User: How does this 69-residue minibinder sit on its target, a T6SS transcription factor RovC-like DNA binding domain-containing protein from Alphaproteobacteria?

Target: MGRATQTYLDKPPSSQTLTSYDREHMKLYMRLLDAERDGADWREAVQVLFGLDPEHDPEHCRSIHDAHLARAHWMTEHGYRELVRESQRNS

Starting design: SLLERVEAEMEEMFSDLLTPEEFEEVKRENRRKARELGLSSEDAAQGLPYAAIYVQRRKREEEARRAAQ

Predicted complex (target, then binder):
Amino acid sequence: MGRATQTYLDKPPSSQTLTSYDREHMKLYMRLLDAERDGADWREAVQVLFGLDPEHDPEHCRSIHDAHLARAHWMTEHGYRELVRESQRNS
Amino acid sequence: SLLERVEAEMEEMFSDLLTPEEFEEVKRENRRKARELGLSSEDAAQGLPYAAIYVQRRKREEEARRAAQ
Repeated sequence: MGRATQTYLDKPPSSQTLTSYDREHMKLYMRLLDAERDGADWREAVQVLFGLDPEHDPEHCRSIHDAHLARAHWMTEHGYRELVRESQRNS
Repeated sequence: SLLERVEAEMEEMFSDLLTPEEFEEVKRENRRKARELGLSSEDAAQGLPYAAIYVQRRKREEEARRAAQ
């Protein structure tokens, strides 16, 4: 049984590797990517996935949505590459 | 092993999003990629979230393709 997390930041911490925040919010990231593929409007996504009211402070809601979606995309595009780079620095 | 422990923890955490069969694909993909890239067992465990997102995206694309036919 999944549960919505109530502890989210305005944006995920910046890092070249996965953070503990990322690991705690993996389902959120995956659901954001699904919503994007399904063509959901950002307002619907932020309401359903974060439990926010997009009419209350819509710019802040949009910012939260966009930051987490960008992190999810980063994970699909760059994660293994950064993991390899970090592993090789110790050689 | 650390990798096996992390795999078990992630499978439990993702049980409501991925089926057991899908999670086996996640583990297989991560281990394949880790072997291809020469990652240690410790570093391979950190790749699991990337593999999970990749497998989920692939499955969603396959589902959409079949539904459109």

Reply: The binder's third helix supplies most of the interface. Its P49, Y50 and I53 cover a largely nonpolar target patch including L18, M26, M30, M75 and Y80, while binder D16 and R60 form salt bridges with target K27 and D34. All structures and outcomes here are computed, not measured.

User: What does Y54->K in helix 3 do?

Reply: It is predicted to be tolerated, with binding about unchanged. Neither side chain holds a steady target contact, and the starting design remains the current lead.

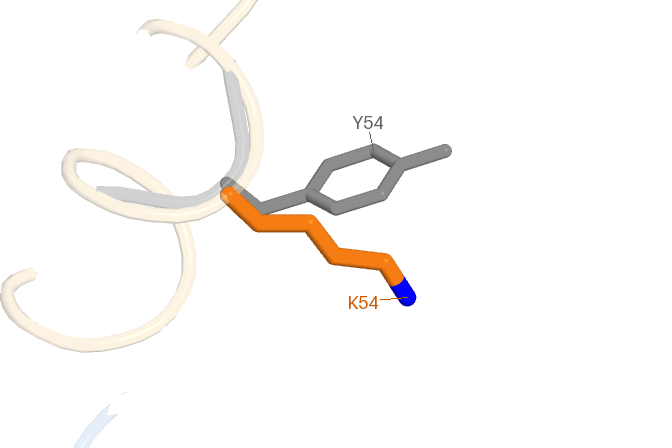
Y54->K, with the old side chain gray and the new one orange; target residues, blue in close-ups, are too distant to appear. Dashes in these pictures mark polar contacts in a single prediction; the discussion ignores those that don't recur across predictions.

User: And I53->H next door?

Reply: This mutant is predicted to bind more weakly. Isoleucine nestles among target M26, M30, M75 and T76, a site that probably suits polar histidine poorly, though the mutant cannot be placed reliably.

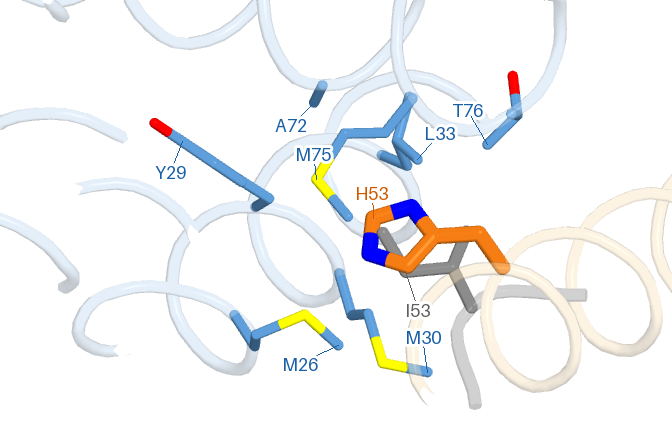
I53->H amid target M26, M30, M75 and T76.

User: What about L37->F, A51->H and Y54->K together?

Reply: The combination is predicted to bind much more tightly and becomes the current lead. In helix 2, F37 keeps leucine's contacts with target Y80 and V84 but offers a broader surface. In helix 3, H51 rests against target Y80, which alanine only grazes, and K54 now reaches target T76. Surrounding Y80 with rings may help, but no single edit can take the credit.

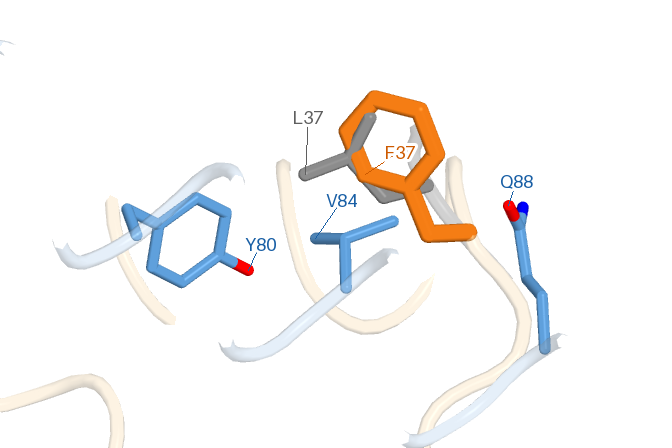
L37->F beside target Y80, V84 and Q88.

User: How does G47->Q in helix 3 fare?

Reply: It is predicted to be severely damaging. Glycine just brushes target Y80 and L83, so glutamine may lack room, although its pose is too uncertain to confirm that.

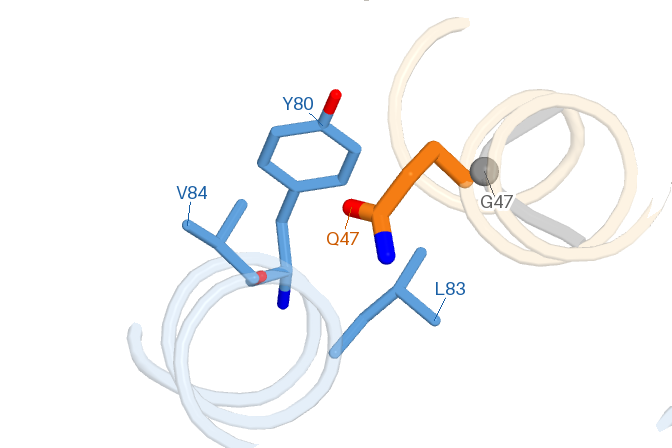
G47->Q laid onto the earlier design's pose, near target Y80, L83 and V84.

User: What happens with I53->F?

Reply: This mutant is predicted to bind more tightly and takes over as the current lead. Phenylalanine keeps isoleucine's partners and adds target Y29 and L33, suggesting that its ring fills the hydrophobic pocket more completely.

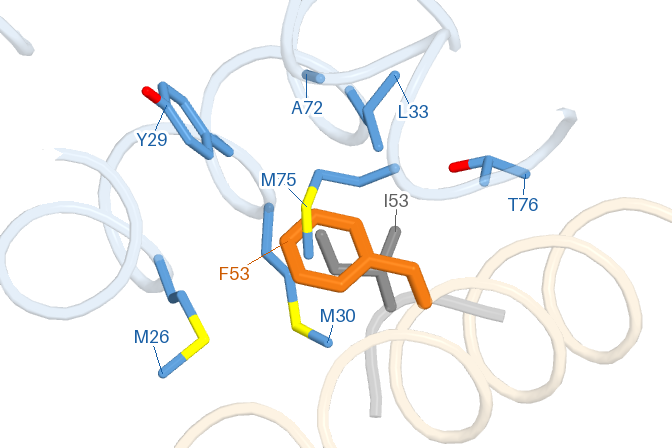
I53->F amid target M26, Y29, M30, L33 and M75.

User: And A34->I in helix 2?

Reply: Predicted binding is far weaker. Alanine lightly touches target Y80, whereas isoleucine has no lasting target contact. That small difference does not explain so large a loss.

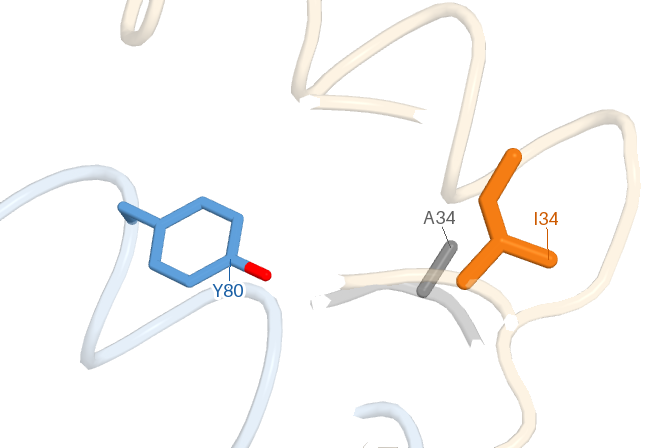
A34->I near target Y80.

User: What does F53->A do?

Reply: The edit is predicted to be very damaging. Of the ring's target partners, alanine retains only M30, probably leaving much of the pocket empty.

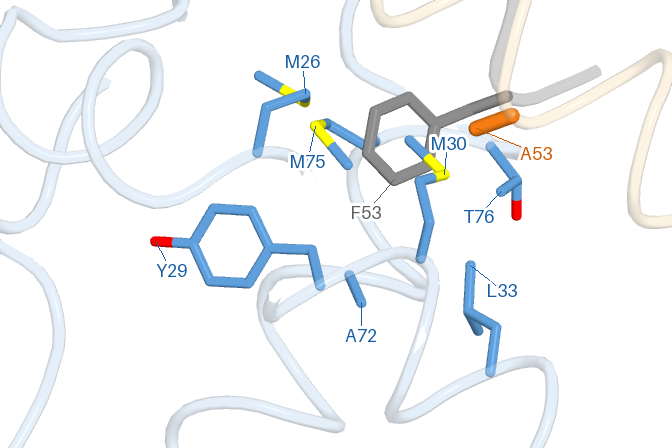
F53->A amid target M26, Y29, M30, L33 and M75.

User: How about Y50->M in helix 3?

Reply: It is predicted to bind much more weakly. Tyrosine hydrogen-bonds to the backbone of target L18 and lies against target L18, W74, M75, G79, Y80 and L83. Methionine loses that bond along with the M75 and L83 contacts, so a flexible nonpolar chain seems a poor substitute.

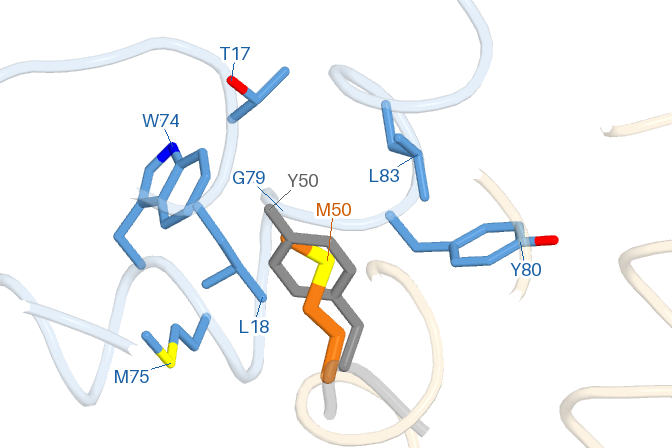
Y50->M among target L18, W74, M75, Y80 and L83.

User: What about combining K33->F, K54->N and R60->Q?

Reply: Together they are predicted to be highly damaging. In helix 2, F33 keeps contact with target Y80 and adds V84, but in helix 3, N54 nearly loses target T76. Q60 trades the salt bridge to target D34 for hydrogen bonds to D34 and R37. Losing the charge pair may matter, though the effects cannot be separated.

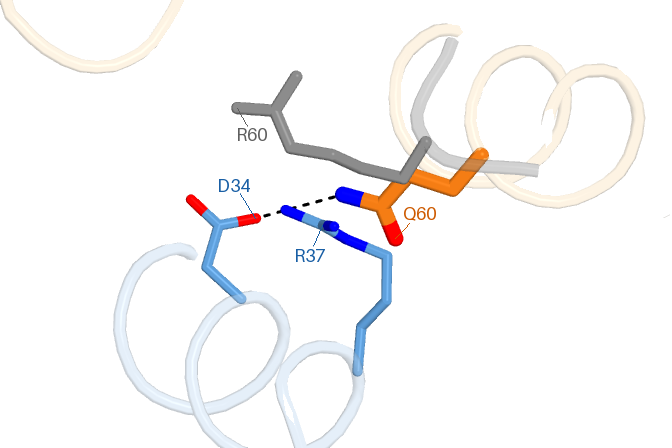
R60->Q beside target D34 and R37.

User: And F53->V?

Reply: Weaker binding is predicted. Valine still meets target M30, M75 and T76 but misses M26, Y29 and L33. Partial filling of the pocket could explain why it costs less than alanine.

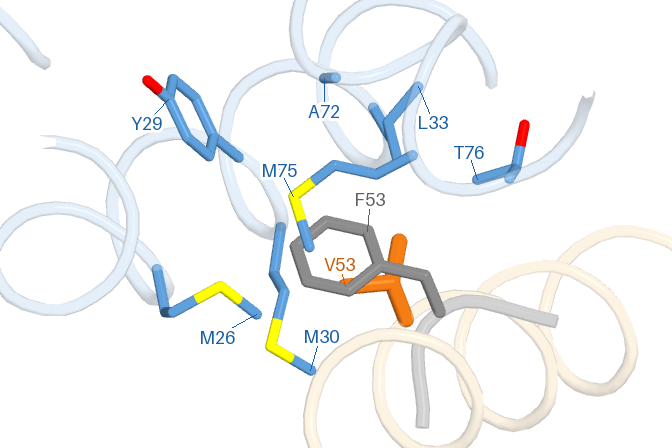
F53->V amid target M26, M30, M75 and T76.

User: What comes of H51->R?

Reply: This mutant is predicted to bind far more weakly. Histidine's compact ring leans on target Y80, and a long, charged arginine may fit badly there. With no dependable pose, the cause stays uncertain.

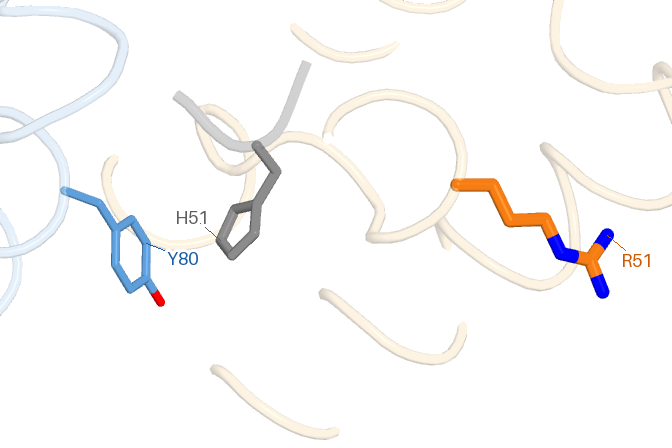
H51->R superimposed on the earlier design's pose, beside target Y80.

User: How does Y50->V compare?

Reply: It is predicted to be severely damaging. The mutant's placement is unclear, but valine has neither the ring behind tyrosine's broad packing nor a hydroxyl to offer the backbone of target L18.

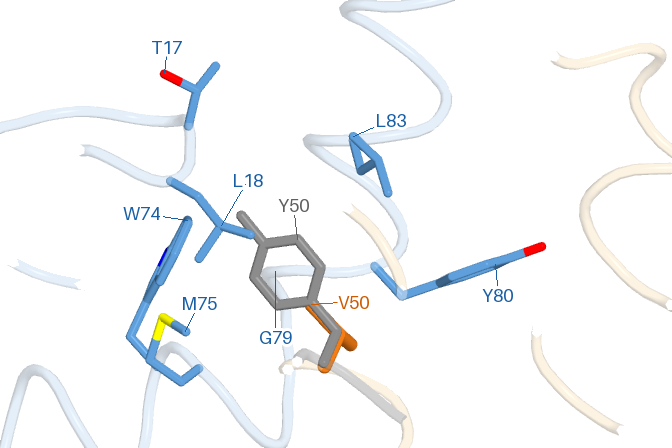
Y50->V among target L18, W74, M75 and Y80.

User: What about Q56->R in helix 3?

Reply: The edit is predicted to be advantageous and joins the current lead. Arginine preserves the packing against target M30 and turns a hydrogen bond with target D34 into a salt bridge. Its long stem and positive tip plausibly suit this boundary between nonpolar and acidic surface.

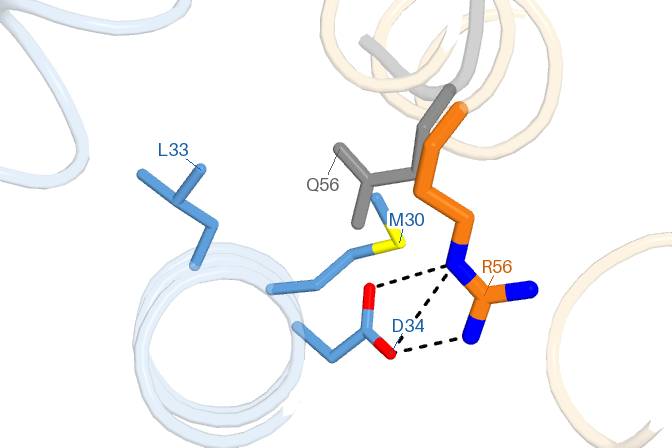
Q56->R beside target M30, L33 and D34.

User: And L39->F, P49->Y and E61->Q together?

Reply: This mutant is predicted to bind more weakly. Loop residue F39 spreads over target Y80, L83, V84 and S87, where leucine makes little contact, and Y49 adds target R23. However, Q61 gives up glutamate's salt bridge with target R37. Which edit is responsible is unresolved, but extra packing does not guarantee a gain.

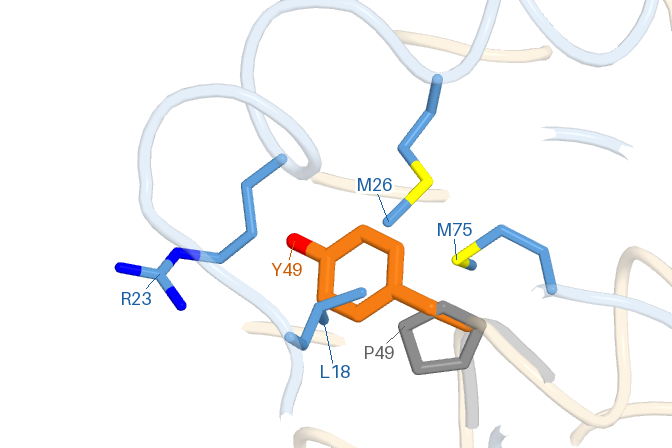
P49->Y near target L18, R23, M26 and M75.

User: What does D16->Q do in the loop after helix 1?

Reply: A large drop in binding is predicted. Aspartate pairs with both K27 and R31 of the target, while neutral glutamine only skims R31. This basic patch appears to need a negative partner.

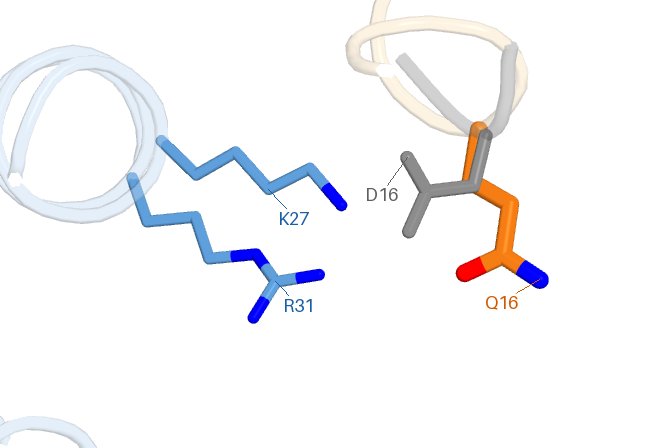
D16->Q beside target K27 and R31.

User: How about P49->V?

Reply: It is predicted to bind much more weakly. Valine keeps proline's contacts with target L18 and M26 and adds M75, so its own contacts do not explain the loss. Binder Y50 stops packing against target L18, hinting that proline helps position its neighbour.

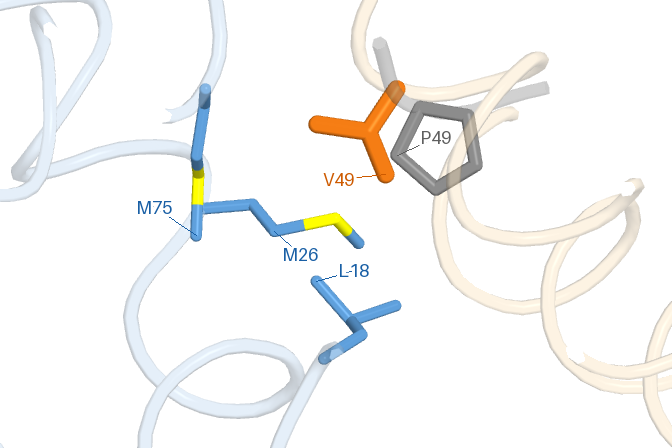
P49->V near target L18, M26 and M75.

User: What happens with Y50->F, H51->A and K54->Y?

Reply: The set is predicted to be damaging. F50 retains the ring's packing but lacks the hydroxyl that bonds to the backbone of target L18. A51 loses target Y80, and Y54 loses lysine's hydrogen bond to the backbone of target T76. Any of these could contribute.

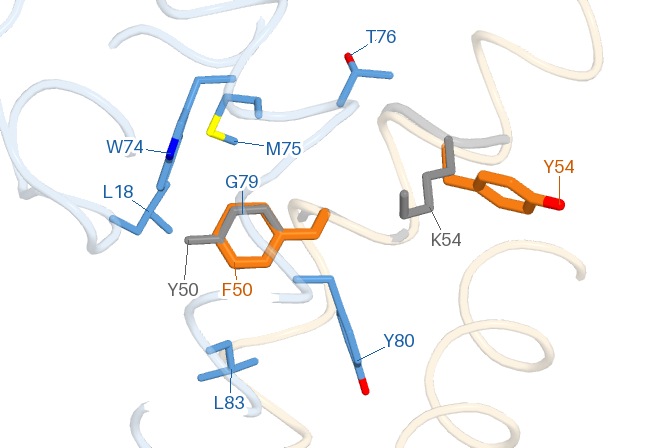
Y50->F and K54->Y among target L18, W74, T76 and Y80.

User: And D43->E, G47->A and E61->K, all in helix 3?

Reply: They are predicted to be tolerated, with little net change, so the current lead stays. E43 preserves the hydrogen bond to target S87, and A47 settles against target Y80 and L83, which glycine scarcely reaches. K61 touches target R37 without the former salt bridge. Gains and losses may cancel.

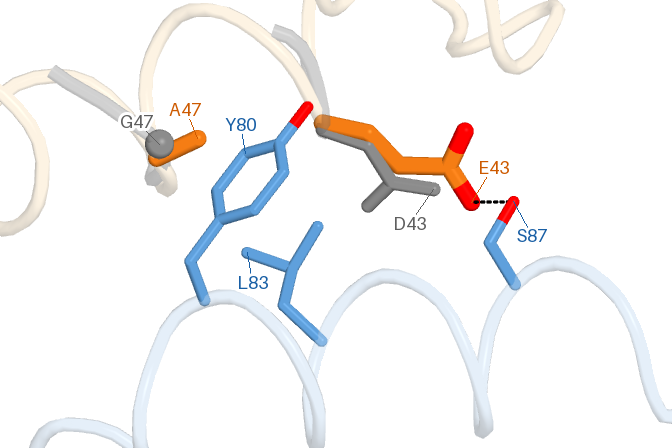
D43->E and G47->A near target Y80, L83 and S87.

User: Which design is best overall?

Reply: The one carrying L37->F, A51->H, I53->F, Y54->K and Q56->R. It is predicted to bind far more tightly than the start, with a confidently modelled interface.

Final design: SLLERVEAEMEEMFSDLLTPEEFEEVKRENRRKAREFGLSSEDAAQGLPYHAFKVRRRKREEEARRAAQ

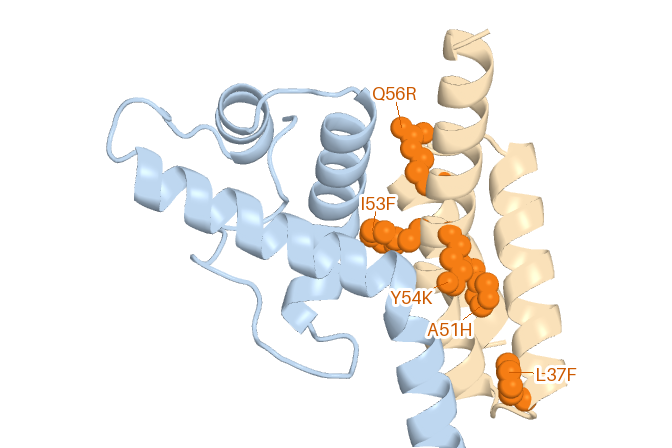
The whole final complex, with the target pale blue, the binder pale orange and side chains that differ from the start as orange spheres.

User: What does this target want from a binder?

Reply: The predictions favor an aromatic core on binder helix 3: Y50 for broad packing and a hydrogen bond to the backbone of target L18, F53 to fill the methionine-rich pocket, and P49 alongside. Binder F37, H51 and K54 are favored as a group, meeting target Y80, V84 and T76.

Around that core, they favor complementary charges, with binder D16 facing target K27 and R31, and binder R56 and R60 facing target D34. They disfavor small or polar residues at binder position 53, losing the ring at 50, neutralizing 16, valine at 49 and arginine at 51. Binder positions 34 and 47 appear best kept small.